# Shaping a minibinder against glycine/sarcosine N-methyltransferase

A tyrosine on a beta strand, with a lysine in the loop just before it, offers a binder both an aromatic face and a hydrogen-bonding hydroxyl. It belongs to our target, the glycine/sarcosine N-methyltransferase of Breznakia, whose sequence here may be just one domain. All structures and binding outcomes below come from computation, and none has been measured.

Target: MYHEYAKYFDKIFPAKDQIVAFLEKHLDGKRILDVGCGSGEYTIALHDKGYSVTGIDLDTEMIAYAKKKASAIYFKVENMLDMDDEIYDSLYCIGNTLVHLPTKKDIQTFLNSCYKKIEDGNIVLQIINYDRILEEHITSLPTIENEEVTFVRNYSHKEDKIVFSTILKTKDKSYENAVELIPLCKDELVEMLKEAGFKTINSYKGFSDAPYEKDSYALVIVASK

Starting minibinder, 63 residues in three helices: MSEELKTALALLIAELLEKGIINPIQQDMLINYYFIEGEDYDDYDDEEEIKAIKEVMNEIKKK

Computed backbone of the complex, before any changes:
């Protein structure tokens, strides 16, 4: 039962070489924490490159599957808002994980904890570029519509949240979903990192060496003490 | 993204929802990965992605 989701997740979200290369380039030291590790695809990839990586996630089924894949790697179920006192060289939190936290106060709590957990290295964060979504007044992704499927994907802009909602229709069924996201903009995240104590902060266009621009699809930040 | 990949992804998501394999947050992660984050990468290969999606669809339909 539990392995059914995690097994498919690995095949749908394989570790991308470009992301692994970015992490290798920007993570200082060898003792690394993977926050929101899922089934461990990046944890395992970095371990295979000689890092000592610990993976944490709140999803018990994802962690159980990760442990089965790589019994030599330390994976644990842990809430990113209530992490232990273990110290690392560097850490990363990618996959847009950060904006699924309930409030901006929770995000700040997490960043403060990350600062304390990093000895001499850095933090790598990745989120969707909400500056682009807000500034271009994006209310939807393009609708996918053909003989087989209709997929409507909308952004509803609220005061302090974006509600991302979907209607997905096939020949004989319809599915509706919604998630609430914190539309954390680049300058806000930079200020929150400064508040936590980070001093050198660089922003990138996704997992690339190109500097961040407002038309980037993803924002990647590397911050050092 | 090609129209073929978009269709394959939408059909996969529908099957995952039908079988109760993914929740709304996991659906959001799939959409972000393929329809948003992929636009920043230089080496995106639609044919390999379609192949992976079809393999997962085949596995879901077994047993």
């Amino acid at each position: 039962m539990y392995h059914e989701y995690a097994k498919y997740f690995d095949k749908i979200f394989p570790a991308k070489d470009q992301i692994v290369a970015f992490l290798e380039k920007h993570l200082d030291g060898k003792r690394i924490l993977d926050v929101g590790c899922g089934s461990g695809e990046y944890t395992i990839a970095l371990h295979d490159k000689g890092y000592s990586v610990t993976g944490i996630d709140l999803d018990t089924e994802m962690i159980a599957y990760a442990k089965k894949k790589a019994s030599a790697i330390y994976f644990k179920v842990e809430n990113m808002l209530d992490m232990d006192d273990e110290i690392y060289d560097s850490l990363y939190c990618i996959g847009n994980t950060l904006v699924h936290l309930p409030t901006k106060k929770d995000i700040q709590t997490f960043l403060n904890s990350c600062y304390k957990k990093i000895e001499d290295g850095n933090i790598v964060l990745q989120i969707i570029n909400y500056d682009r979504i807000l500034e271009e007044h994006i209310t939807s992704l393009p609708t996918i519509e053909n003989e087989e499927v209709t997929f409507v994907r909308n952004y509803s802009h609220k005061e302090d949240k974006i509600v991302f909602s979907t209607i997905l229709k096939t020949k004989d069924k319809s599915y509706e979903n919604a998630v609430e996201l914190i539309p954390l903009c680049k300058d806000e995240l930079v200020e929150m990192l400064k508040e936590a104590g980070f001093k050198t902060i660089n922003s990138y266009k996704g997992f690339s060496d190109a500097p961040y621009e407002k038309d980037s699809y993803a924002l990647v930040i590397v911050a050092s003490k | 993204m090609s129209e073929e990949l978009k269709t394959a992804l939408a059909l996969l998501i529908a099957e995952l929802l039908e079988k109760g394999i993914i929740n709304p947050i996991q659906q959001d992660m799939l959409i972000n990965y393929y329809f948003i984050e992929g636009e920043d990468y230089d080496d995106y290969d639609d044919e390999e992605e379609i192949k992976a999606i079809k393999e997962v669809m085949n596995e879901i339909k077994k047993k």

Each step alters the baseline, the best design so far, and its replacements are kept only if they improve on it. Replaced residues are always the binder's.

## The strand face and the aromatic helix

Step 1. What does A14->L + E18->A do? A14 rests against target L168 and Y175, while E18 forms a salt bridge with target K173 and a hydrogen bond to Y175.

Prediction: binding is weaker. L14 reaches target L168, K169 and K173 but leaves Y175, and A18 can make neither polar bond. Binder E15 takes over the salt bridge, apparently without making up the loss.

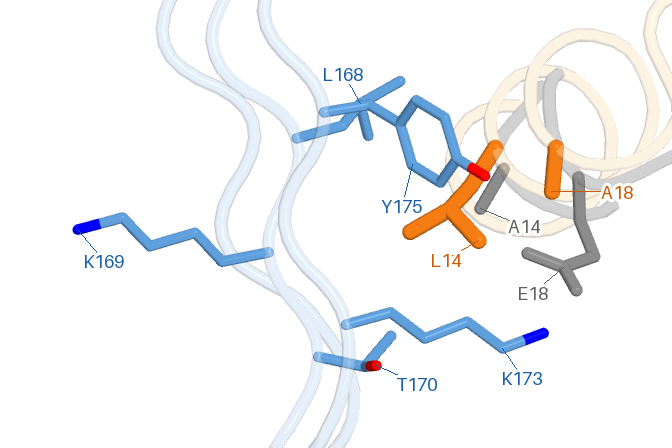
A14->L + E18->A beside target L168, K173 and Y175, with old side chains gray, new ones orange and target residues blue. Dashes in these pictures mark polar contacts in a single prediction; some don't hold up in repeat predictions, and the text doesn't count them.

Step 2. D28 hydrogen-bonds to target H100 and touches V179, and V56 meets target Y8, K11 and I12. How does D28->A + V56->F fare?

Prediction: the modelled interface improves, and this becomes the baseline. The binder settles into a different position, with F56 among target Y5, Y8, F9 and I12, and A28 against F164 and V179. A ring plausibly fills that aromatic patch better, though removing a charge beside hydrophobic residues may also help.

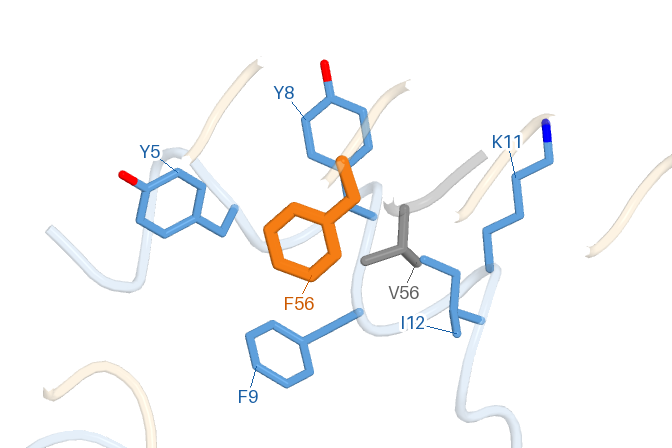
V56->F beside target Y5, Y8, F9 and I12.

Step 3. A14 and E18 both lie against target Y175, and E18 pairs with K173. What follows from A14->V + E18->R?

Prediction: binding is much weaker. V14 adds contacts with target L168 and T170, but R18 loses the salt bridge. A positive charge near lysine is a likely cost, and branched valine suits a helix less well than alanine.

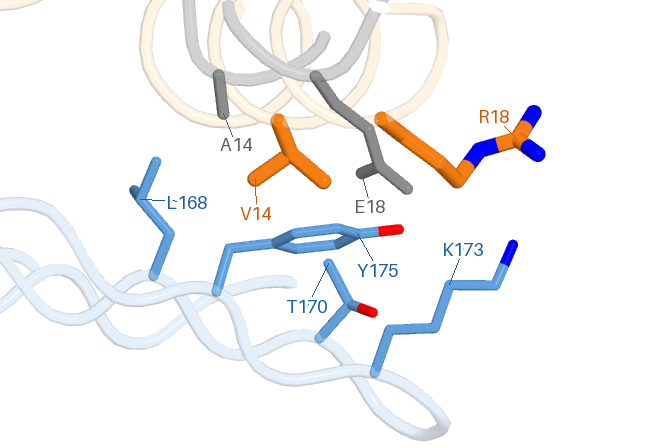
A14->V + E18->R beside target L168, T170, K173 and Y175.

Step 4. F56 sits in the target's aromatic patch, and E59 touches target Y8. Does F56->Y + E59->I matter?

Prediction: affinity is essentially unchanged, so the baseline stays. Y56 keeps the same partners, and I59 touches target Y5 as well as Y8. Either ring seems acceptable at 56.

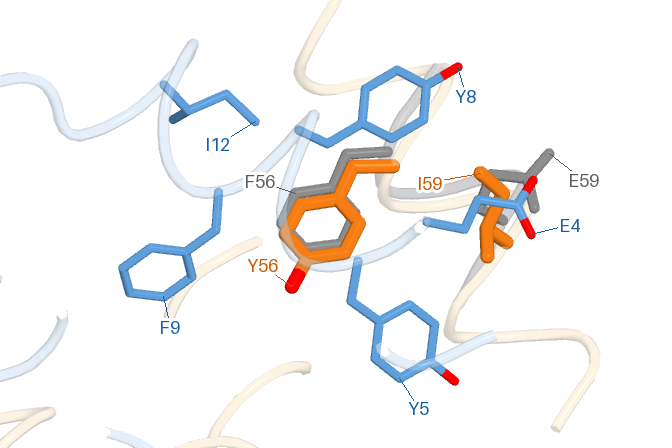
F56->Y + E59->I beside target Y5, Y8, F9 and I12.

## Around the binder's middle helix

Step 5. L9 only grazes target I12 and F13, while loop residue E37 hydrogen-bonds to target Q126 and touches A218. What about L9->F + E37->P?

Prediction: the pair is expected to reduce affinity. F9 reaches target F13, and P37 meets target L141 and P142 instead of its former partners. Proline gives up the hydrogen bond and constrains the loop, which may outweigh the new packing.

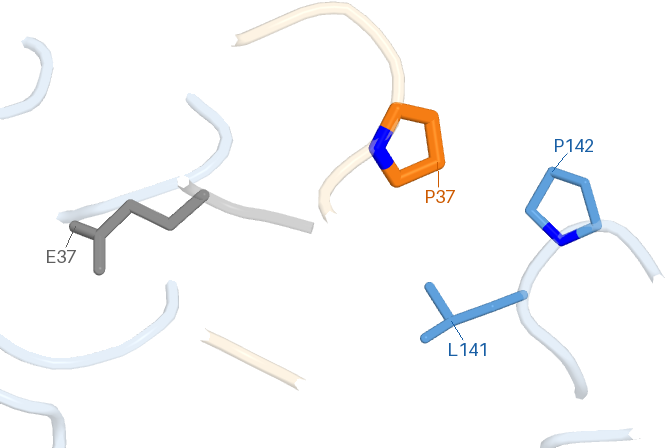
E37->P beside target L141 and P142, with the old binder overlaid on the new pose.

Step 6. Y33 lies against target K16 and I19, while Y34 touches target F13 and hydrogen-bonds to the I12 backbone. How does Y33->A + Y34->R compare?

Prediction: the modelled interface deteriorates. A33 makes no lasting contact, and R34 keeps target F13 but loses the hydrogen bond. The tyrosines probably provide a cover that their substitutes cannot match.

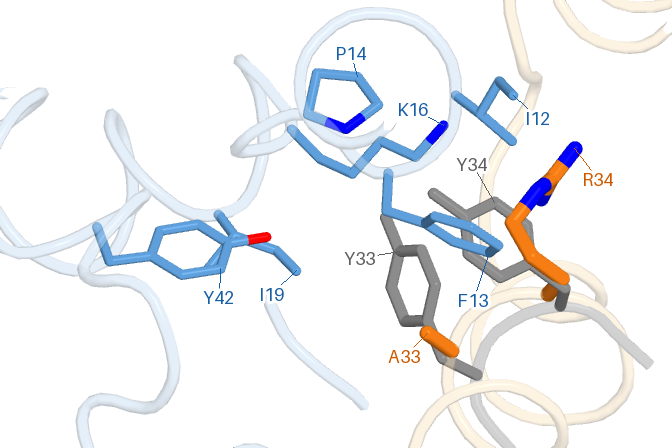
Y33->A + Y34->R beside target I12, F13, K16 and I19.

Step 7. The backbone of P24 hydrogen-bonds to target N177, and L30 leans on target F13. What happens with P24->V + L30->K?

Prediction: the calculation strongly disfavors it. Both new residues keep those neighbors, but the hydrogen bond disappears. Lysine brings a charge to a hydrophobic contact, and losing proline may loosen the start of the helix.

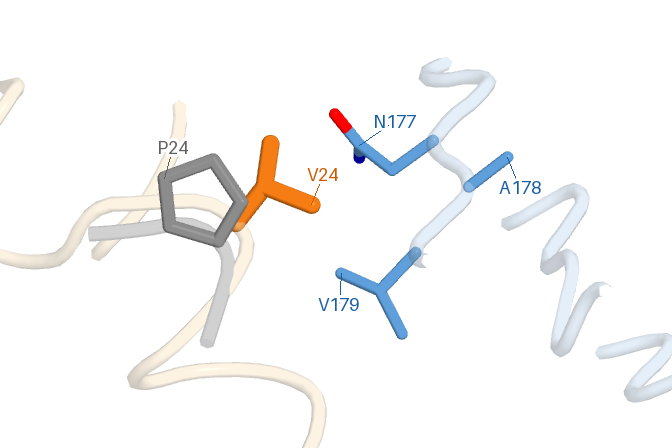
P24->V beside target N177, A178 and V179.

Step 8. Loop residue N23 hydrogen-bonds to target D59, and F56 contacts target Y5, Y8, F9 and I12. Where does N23->H + F56->I lead?

Prediction: it is expected to reduce affinity sharply. The binder moves, H23 finds no stable partner, and I56 touches only target K11 and I12. Like the original valine, isoleucine seems unable to span the patch, although the lost hydrogen bond may share the blame.

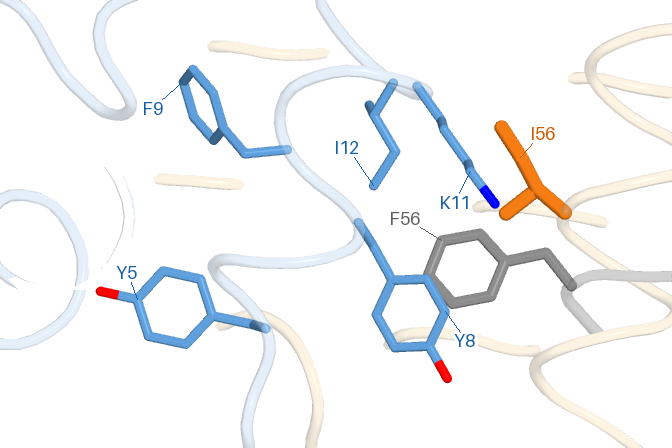
F56->I beside target Y5, Y8, F9, K11 and I12.

## The binder's first helix

Step 9. A10 touches target F151 and L168, while E15 pairs with target K173 and hydrogen-bonds to Y175. What is the effect of A10->M + E15->V?

Prediction: binding stays about the same, as does the baseline. M10 extends to target I144, while V15 still touches Y175 but forms neither polar bond. Added packing may offset that loss, or neither change may matter much.

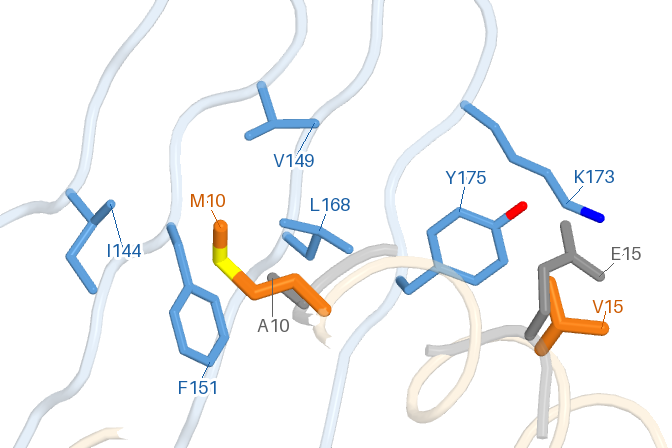
A10->M + E15->V beside target I144, F151, L168, K173 and Y175.

Step 10. L9 skims target I12 and F13, and A14 rests on target Y175. What does L9->I + A14->Y bring?

Prediction: binding is far weaker. I9 has no steady partner. Y14 gains hydrogen bonds to target T170 and the K173 backbone, but binder E15 loses its bonds to K173 and Y175. Every larger residue tried at 14 accompanies a setback, suggesting tight space, though none was tested alone.

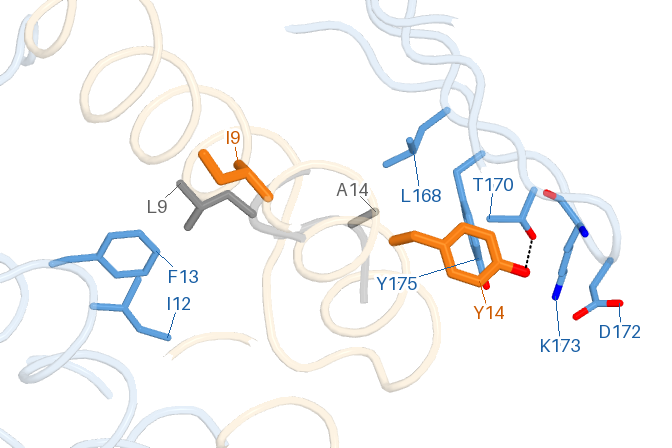
L9->I + A14->Y beside target I12, F13, T170, K173 and Y175.

## Loops and flanking contacts

Step 11. Y41 touches target Q18 and I19, and terminal K63 forms a salt bridge with target E4. Does Y41->F + K63->D shift the balance?

Prediction: there is no clear change, and the baseline stands. F41 keeps both neighbors, and D63 trades the salt bridge for a hydrogen bond to target Y5. Neither the hydroxyl nor the terminal positive charge appears essential.

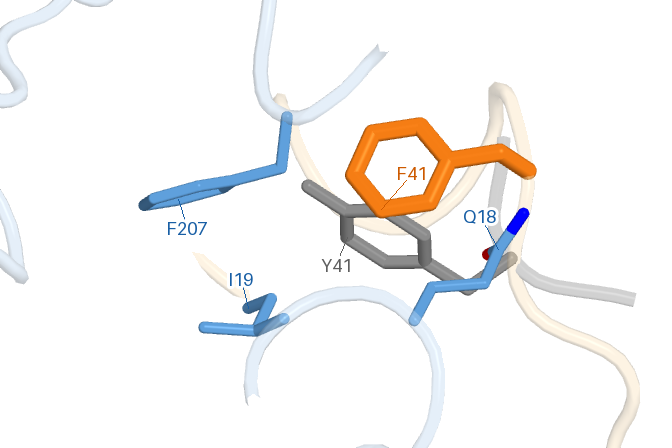
Y41->F beside target Q18, I19 and F207.

Step 12. F35 contacts target I144 and F151, with a backbone hydrogen bond to R153, while E49 only brushes target K11 and I12. How does F35->W + E49->I fare?

Prediction: it is expected to enhance affinity, and it becomes the baseline. W35 lies against target I144 and R153, without the backbone bond, and I49 remains peripheral. Binder Y33 gains contacts with target F13 and P14, including a hydrogen bond to the P14 backbone. Tryptophan's broad ring may suit arginine, but neither replacement is isolated.

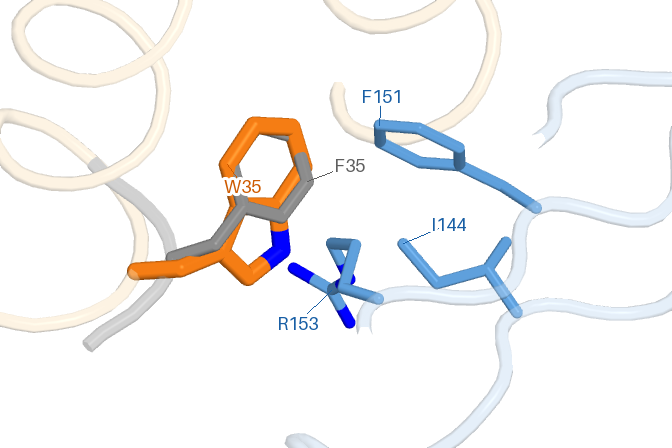
F35->W beside target I144, F151 and R153.

Step 13. Binder L12 and I53 both touch target I12. What comes of L12->F + I53->F?

Prediction: the modelled interface deteriorates greatly. F12 reaches target Y8, F9, I12 and F13, but F53 nearly loses contact, and binder Y33 loses F13 and its bond to P14. Two added rings may crowd an already occupied region.

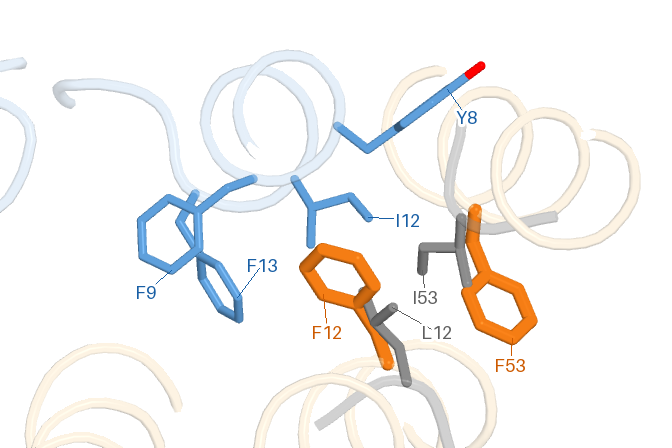
L12->F + I53->F beside target Y8, F9, I12 and F13.

Step 14. E3 lies at the fringe near target I144 and N146, and A10 touches target F151. What about E3->S + A10->Q?

Prediction: it is predicted to impair binding. S3 stays marginal, while Q10 touches target F151 and L168. Since methionine was tolerated at 10 in another pairing, a polar amide on this hydrophobic surface is a likelier problem than size.

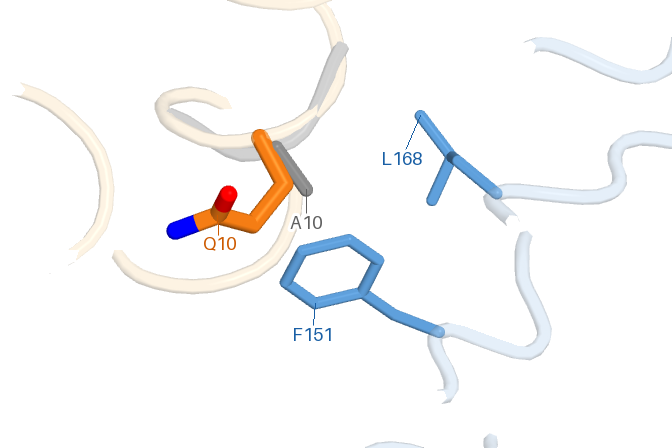
A10->Q beside target F151 and L168.

Step 15. E18 pairs with target K173 and touches Y175, while Q26 hydrogen-bonds to target D59 and touches M62. What does E18->D + Q26->F do?

Prediction: affinity is about level, so the baseline stays. D18 keeps the salt bridge and hydrogen-bonds to target Y175. F26 exchanges its hydrogen bond for contact with target F9 and keeps M62. The shorter acid seems sufficient at 18.

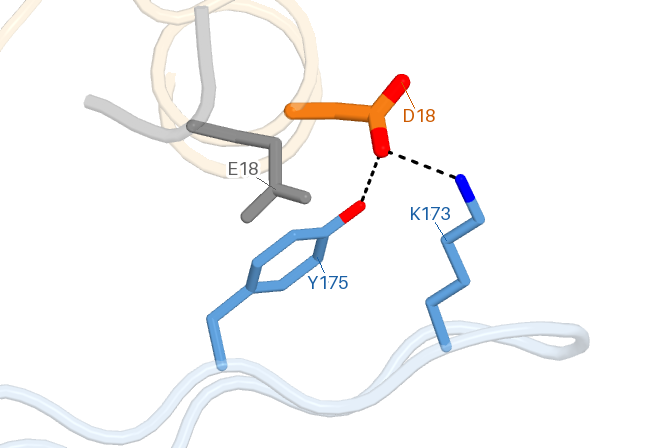
E18->D beside target K173 and Y175.

## The whole interface

The best design comes from step 12 and carries D28->A + F35->W + E49->I + V56->F. Its predicted binding is much stronger than the starting design's, and its interface is modelled with confidence.

Final minibinder: MSEELKTALALLIAELLEKGIINPIQQAMLINYYWIEGEDYDDYDDEEIIKAIKEFMNEIKKK

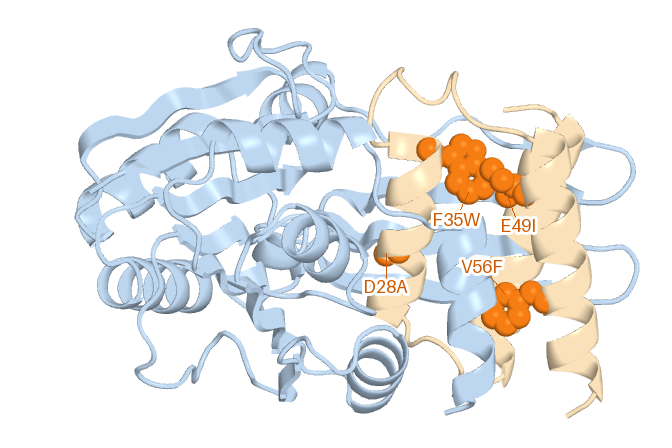
The final complex, with the target pale blue, the binder pale orange and side chains that differ from the start as orange spheres.

Because replacements came in pairs, individual preferences remain inferences. The predictions favor an aromatic ring at binder position 56 against target Y5, Y8, F9 and I12, and tryptophan at 35 against target I144 and R153, alongside A28 and I49. They favor keeping binder L30, Y33 and Y34 around the target's I12 to K16 stretch, and binder P24 and N23 at the start of the middle helix. On the strand face, they favor a nonpolar residue at 10, alanine at 14 and an acid at 18 facing target K173.

The calculations disfavor bulk at 14, extra rings at 12 and 53 together, positive charge at 18 or 30, proline at 37 and a branched aliphatic residue at 56. On this target, additional contacts alone do not ensure stronger predicted binding.